The target is ClpS, a bacterial adaptor protein that delivers substrates to an ATP-dependent Clp protease. The site is a mostly helical surface that mixes aromatic and aliphatic side chains with polar ones. The binder is a 114-residue nanobody, numbered sequentially rather than by an antibody scheme.

Target sequence: MPTQTQTRPEHRLGTGQDQPWMVILFNDDHHTFDAVITQVQKATGCSPAEAFHITYTAHTHGQAVAYVGSWAECEQVASVLREIALHVELEVAS

Starting nanobody: QVQLVESGGGLVQAGGSLRLSCAASGSISSDYIMGWYRQAPGKQRELVAAITGGGIIYYADSVKGRFTLSRDNAKNTVYLQMNSLKPEDTAVYYCNVNMSERYWGQGTQVTVSS

Folding the sequences together gives this model.
């Protein structure tokens, strides 16, 4: 899958200022729960409880929001998650 | 297929203790999340505590420090030691295993009287 280059928005919808971005983590059948939980903590710096919840949500609902922040923060989070080939996408928070 | 059998619920006075057990039988992989949910009348089912196959343990904030999850891998059994029980802990407690599929136990009632 080619690296998706998203142009940083020049204006944020509804505010006129920066709008938060999201990193969406998708479920897959190729990683253990432990591997995903560990990598989510590494990527986001969240607590073990938060990483567990994110991983569990992706498993039960097909996807979960792993991180909310600036575009630059989300790109870094996504880069770390992709180190073990987790499927992630960046989306503008509505 | 996996079958889950809970035991250890009952009636206890506030400040007391109970120990729940959940024995899993069938095809148990090393990649799982196993633990306990609870549901009080009129409320949504909530995750209480869980352990992964690799040993990562989660506790809900409302029970942290009072409840202890442990497991016996030889018996494919998890235990929830519930100490310092409060009336707010009154619920049906369900064992759950997530692997490729999700499995639920029948539930065991825990009632904490004031």
């Amino acid at each position: 899958m080619p690296t998706q280059t998203q142009t940083r928005p020049e204006h944020r919808l509804g505010t006129g200022q920066d709008q938060p971005w999201m990193v969406i983590l998708f479920n897959d059948d190729h990683h253990t729960f432990d591997a995903v939980i560990t990598q989510v903590q590494k990527a986001t710096g969240c607590s073990p409880a938060e990483a567990f919840h994110i991983t569990y949500t992706a498993h039960t609902h097909g996807q979960a929001v792993a991180y909310v922040g600036s575009w630059a923060e989300c790109e870094q989070v996504a880069s770390v998650l992709r180190e073990i080939a987790l499927h992630v996408e960046l989306e503008v928070a509505s | 297929q996996v079958q889950l059998v809970e035991s250890g619920g009952g009636l206890v006075q506030a400040g007391g203790s109970l120990r729940l057990s959940c024995a899993a039988s069938g095809s148990i992989s090393s990649d799982y999340i196993m633990g306990w949910y609870r549901q009080a009348p009129g409320k949504q089912r909530e995750l209480v505590a869980a352990i992964t196959g690799g040993g990562i343990i989660y506790y809900a904030d409302s029970v942290k420090g009072r409840f202890t999850l442990s497991r016996d891998n030889a018996k494919n059994t998890v235990y929830l030691q519930m100490n310092s029980l409060k009336p707010e802990d009154t619920a049906v407690y369900y064992c759950n295993v997530n692997m490729s599929e999700r499995y639920w136990g029948q539930g065991t009632q825990v009632t904490v009287s004031s």

Every structure and outcome here is a model's prediction, and no binding was measured.

At the start, the binder's CDR1 lies against target T32 and F33, its CDR2 against D34, I37, A49 and F52, and its CDR3 against Y56, H59 and T60. Framework residues also reach target F52 and Y56. Mutations always refer to the binder, and each candidate is made from the running best and compared with it.

## Candidate 1

In CDR2, binder G53 grazes target D34, and the backbone of G54 hydrogen-bonds to it. What do G53D and G54L do?

Prediction: The candidate comes out far behind, and the model cannot place it reliably. An acid beside target D34 may be repelled, and replacing glycines may strain the turn.

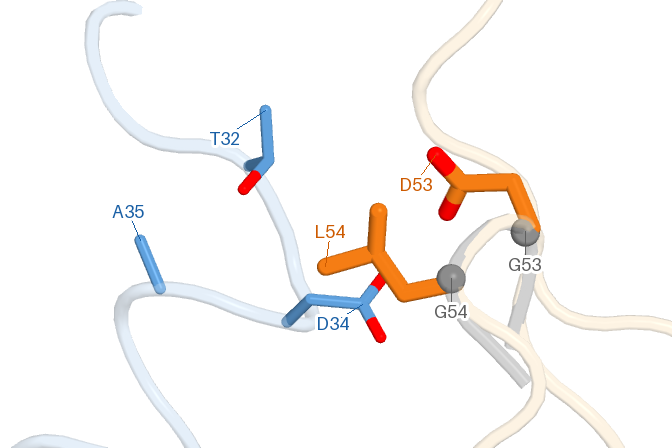
G53D and G54L overlaid on the earlier pose near target T32, D34 and A35, with old side chains gray, new ones orange and target residues blue. These views use one predicted model apiece and draw its polar contacts as dashes; the text follows the consensus of the predictions, so the two can differ.

## Candidate 2

Also in CDR2, binder I56 rests against target D34 and I37, and Y58 against A49 and F52. How do I56L and Y58E fare?

Prediction: Binding is much less likely, by the model, and no dependable pose emerges. Glutamate may sit poorly against this nonpolar patch, though the leucine could also matter.

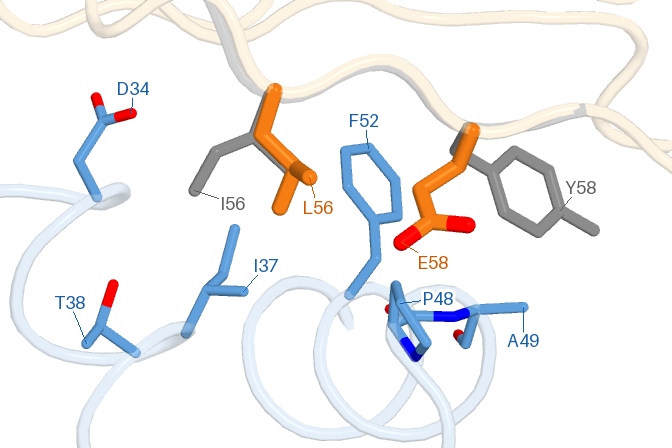
I56L and Y58E overlaid on the earlier pose near target D34, I37, A49 and F52.

## Candidate 3

What if the binder glycines beside target D34 change through G53E and G54P?

Prediction: Far weaker binding is expected, with the pose uncertain. Proline stiffens the turn and has no backbone NH to donate, while glutamate again brings like charges together. Either could be responsible.

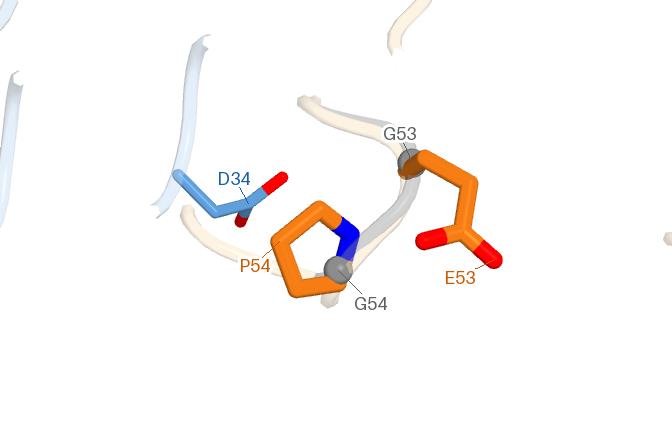
G53E and G54P overlaid on the earlier pose beside target D34.

## Candidate 4

Binder Y32 in CDR1 brushes target F33, while T52 in CDR2 touches and hydrogen-bonds to D34. What follows from Y32R and T52Q?

Prediction: The candidate falls well behind and has no reliable placement. Glutamine may be too long for the space threonine fills, but the arginine's effect cannot be separated.

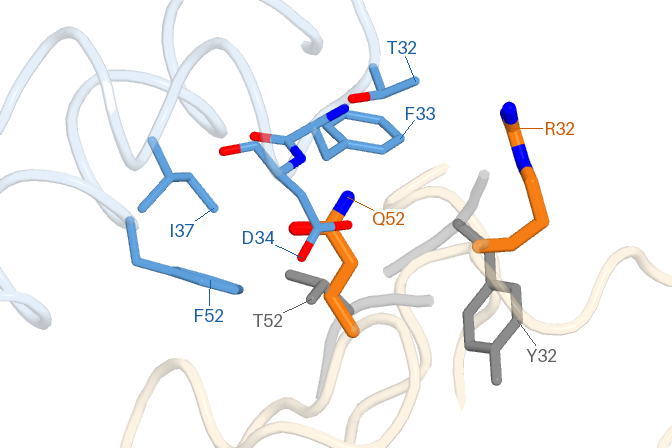
Y32R and T52Q overlaid on the earlier pose near target F33, D34 and F52.

## Candidate 5

Binder T52 hydrogen-bonds to target D34, and S100 in CDR3 has no lasting target contact. How do T52S and S100R compare?

Prediction: This candidate comes out ahead and becomes the running best. Serine keeps the hydrogen bond, and the arginine finds no steady partner. Binder I33 and L47 now reach target Y56, and binder I56 shifts from target D34 toward F52, although the backbone bond from binder M99 to target H59 goes. Dropping a methyl group may let the surfaces settle, but neither mutation is tested alone.

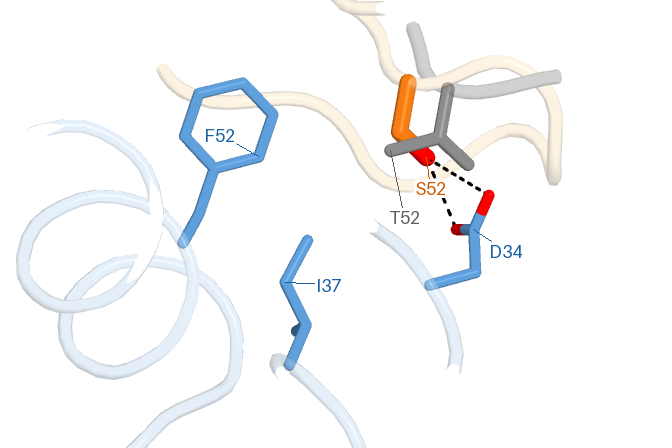
T52S with target D34, I37 and F52.

## Candidate 6

Binder S52 bonds to target D34, and I56 now lies against I37, P48 and F52. What happens with S52D and I56L?

Prediction: The model expects weaker binding, in a different pose. Binder D52 leaves target D34 for F52, and L56 meets target F52 and Y56. Exchanging a hydrogen-bond donor for a like charge probably helps displace the loop.

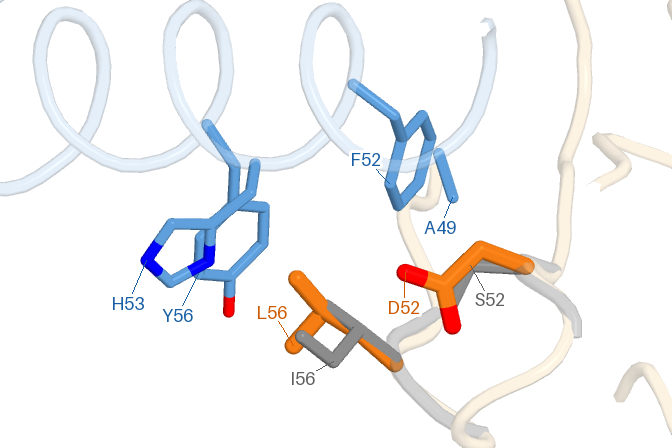
S52D and I56L, with the old binder overlaid on the new pose, near target A49, F52, H53 and Y56.

## Candidate 7

Binder D31 in CDR1 touches target T32 and hydrogen-bonds to the F33 backbone, while Y58 lies against F52 and H53. Where do D31N and Y58G lead?

Prediction: Tighter binding is predicted, making this the running best. Binder N31 keeps the bond and also leans on target F33, while G58 only skims the surface. Binder M99 regains its bond to target H59, but Y37 loses target Y56. Asparagine removes a charge that began near target D34, a plausible benefit, though losing the tyrosine's bulk may also contribute.

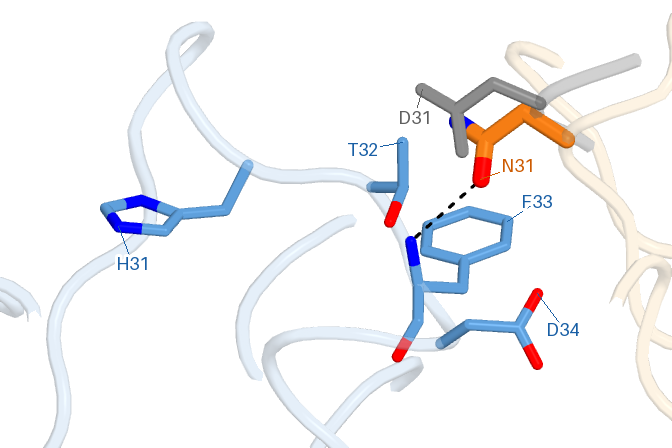
D31N with target H31, T32, F33 and D34.

## Candidate 8

Binder S52 bonds to target D34, which G53 only brushes. What is the effect of S52T and G53S?

Prediction: The candidate lands far behind. Threonine keeps the bond and touches target F52, and S53 stays peripheral, but binder I56 slips off target I37 and P48. Since threonine was tolerated at the start, losing the glycine is a suspect.

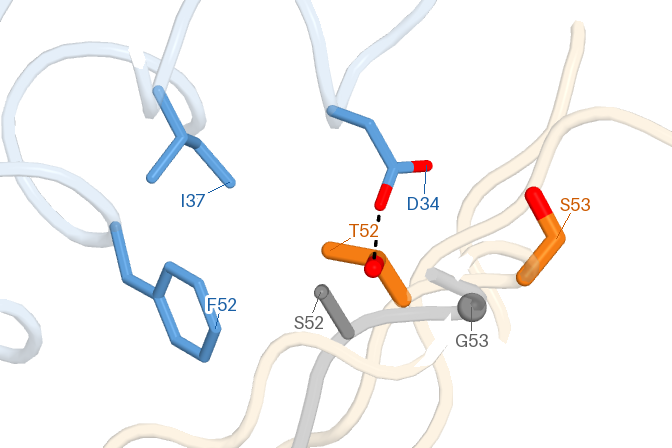
S52T and G53S with target D34, I37 and F52.

## Candidate 9

Binder G53 borders target D34, and R102 in CDR3 rests on target Y56. What about G53S with R102S?

Prediction: By the model, binding is far less likely. Binder S53 gains a hydrogen bond to target D34, but S102 scarcely reaches target Y56, and binder I56 leaves P48. The new bond may not repay a less flexible turn or the lost arginine contact.

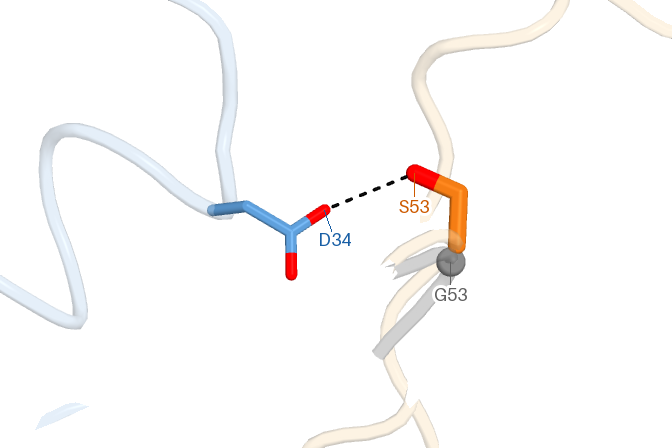
G53S beside target D34.

## Candidate 10

Binder S52 bonds to target D34, and I56 covers I37, P48 and F52. How does the model respond to S52K and I56H?

Prediction: Much weaker binding is expected, with no trustworthy pose. Lysine complements aspartate in charge but may not fit, and histidine is rather polar for that patch.

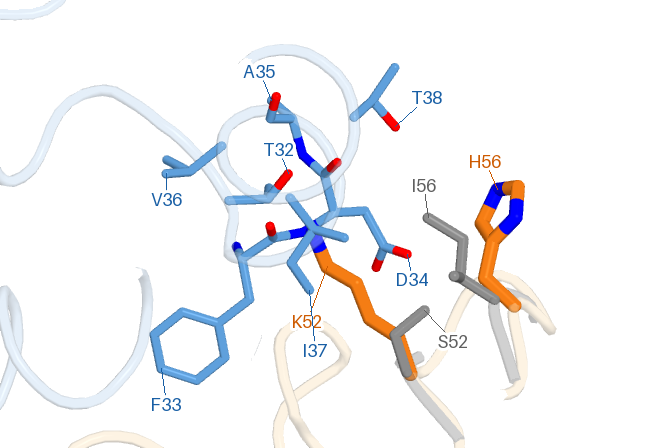
S52K and I56H overlaid on the earlier pose near target F33, D34 and I37.

## Candidate 11

Binder S52 bonds to target D34, while N98 in CDR3 touches target Y56. What do S52E and N98L bring?

Prediction: The candidate trails by a wide margin. Binder E52 sits near the like-charged target D34, and G54 loses its backbone bond there. Binder L98 meets target F33 and H59. Repulsion at CDR2 is the likelier cause.

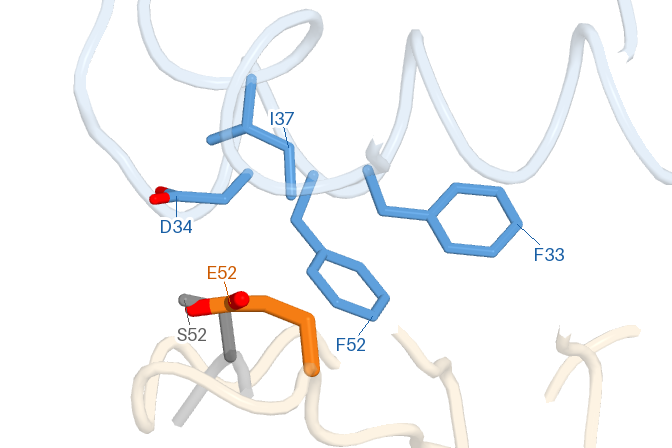
S52E with target F33, D34, I37 and F52.

## Candidate 12

Binder N98 touches target Y56, and the backbone of R100 now bonds to target H59. How do N98F and R100S do?

Prediction: The result is about level, so the running best stays. Binder F98 contacts target F33, Y56 and H59, and S100 keeps the backbone bond, but M99 loses its own. Gains and losses may cancel, and the arginine appears dispensable here.

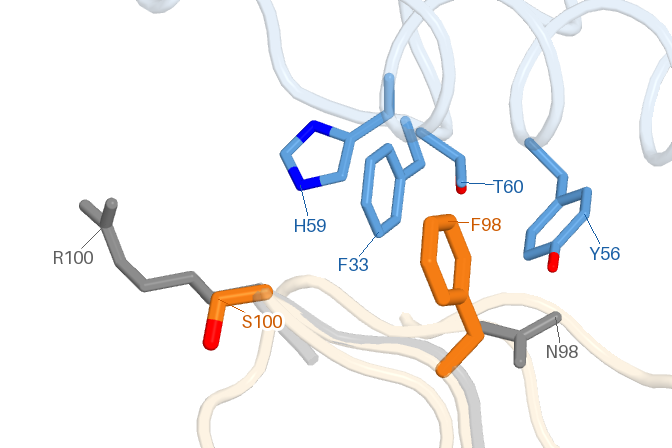
N98F and R100S with target F33, Y56, H59 and T60.

## Candidate 13

Binder N31 touches target T32 and F33 and bonds to the F33 backbone, while G58 skims P48, A49 and F52. What comes of N31S and G58N?

Prediction: Binding becomes much less likely in the model, and the pose is unresolved. Serine may be too short to make the bond, or asparagine too polar for its neighbours.

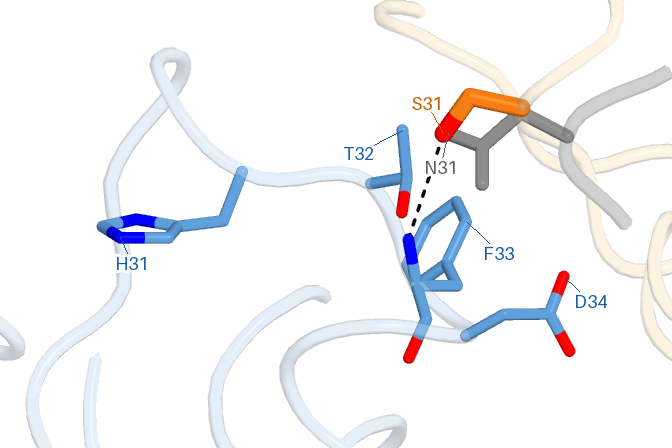
N31S overlaid on the earlier pose near target T32, F33 and D34.

## Candidate 14

The backbone of binder G54 bonds to target D34, and I57 in CDR2 lightly touches P48 and F52. What if they change through G54L and I57L?

Prediction: This candidate finishes far behind, without a credible pose. Binder G53 is intact this time, which suggests that G54 matters in itself, although I57L could contribute.

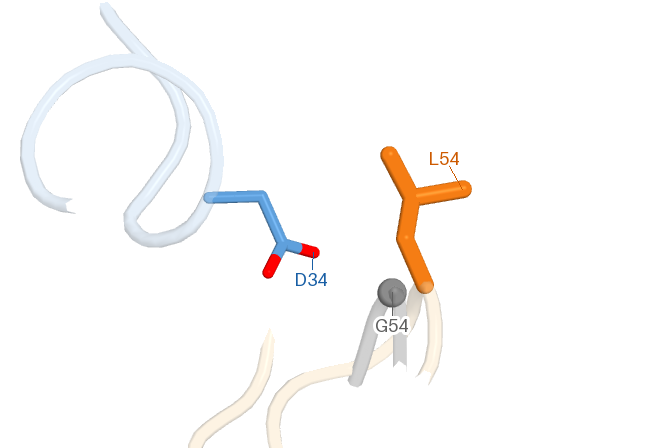
G54L overlaid on the earlier pose beside target D34.

## Candidate 15

Binder S52 bonds to target D34, with G53 alongside. How do S52I and G53S turn out?

Prediction: The model expects far weaker binding and settles on no clear placement. Isoleucine cannot make serine's hydrogen bond, and the turn again loses a glycine.

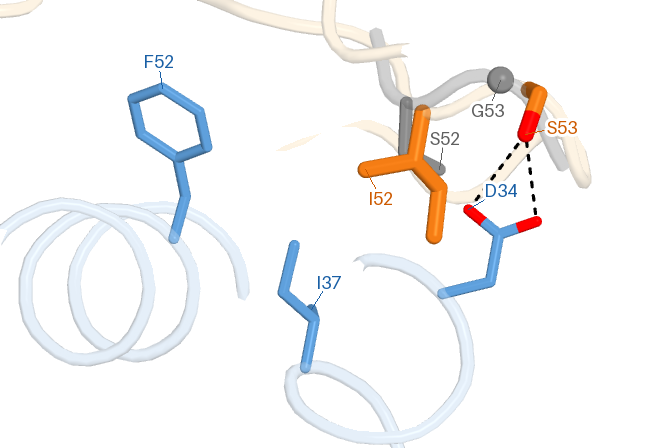
S52I and G53S overlaid on the earlier pose near target D34, I37 and F52.

## Candidate 16

Binder I56 covers target I37, P48 and F52, and N98 touches target Y56. What do I56F and N98D change?

Prediction: The candidate comes out ahead and is the new running best. Binder F56 keeps those contacts and extends to target D34. Binder D98 hydrogen-bonds to target Y56 and H59, and binder Y37 recovers its bond to target Y56, while some nonpolar contacts elsewhere fade. The ring probably fills the patch better, and the carboxylate suits the nearby donors, but their shares are unknown.

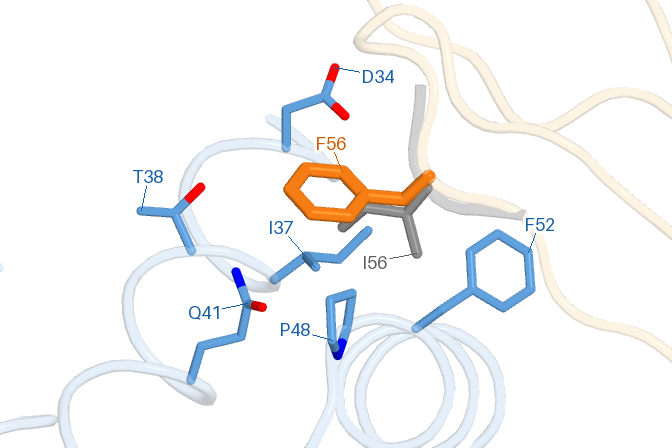
I56F, with the old binder overlaid on the new pose, near target D34, I37, P48 and F52.

## Candidate 17

Binder Y32 grazes target F33, and F56 spans D34, I37, P48 and F52. What results from Y32W and F56V?

Prediction: Weaker binding is predicted. Tryptophan remains marginal, and valine keeps the nonpolar contacts but no longer reaches target D34. The smaller side chain probably covers the patch less well, though the tryptophan may share the cost.

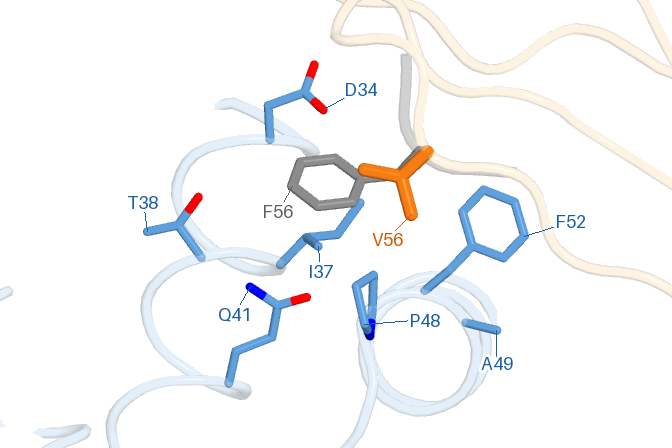
F56V with target D34, I37, P48 and F52.

## What this target wants

The overall best is candidate 16, carrying D31N, T52S, I56F, Y58G, N98D and S100R. It comes out far ahead of the start in the prediction, with a confidently modelled interface.

Final nanobody: QVQLVESGGGLVQAGGSLRLSCAASGSISSNYIMGWYRQAPGKQRELVAAISGGGFIGYADSVKGRFTLSRDNAKNTVYLQMNSLKPEDTAVYYCNVDMRERYWGQGTQVTVSS

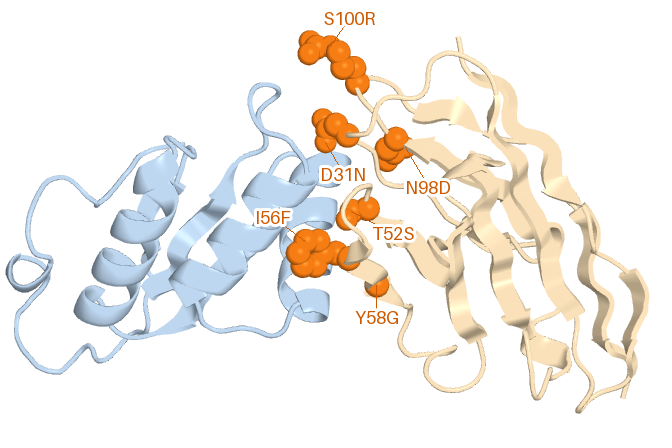
The final complex, with the target pale blue, the binder pale orange and side chains that differ from the start as orange spheres.

Mutations came in pairs, so individual preferences are inferences. Around target D34, the predictions favor a compact CDR2 turn: a small hydroxyl side chain at binder position 52, with glycines at 53 and 54. Every candidate that replaced either glycine, or put a charged or larger side chain than threonine at 52, fell behind.

Over target I37, P48 and F52, the predictions favor a large hydrophobic residue such as phenylalanine at binder position 56. Binder position 58 needs no side chain, and candidates with glutamate or asparagine there fared poorly. At binder position 31, neutral asparagine suits the bond to the target F33 backbone, while binder I33 supplies nonpolar contact with target F33, F52 and Y56.

Target Y56 and H59 offer hydrogen bonds, which the best design takes up through binder Y37, N96, D98 and R102. An acid therefore appears welcome at binder position 98, but is best kept away from target D34.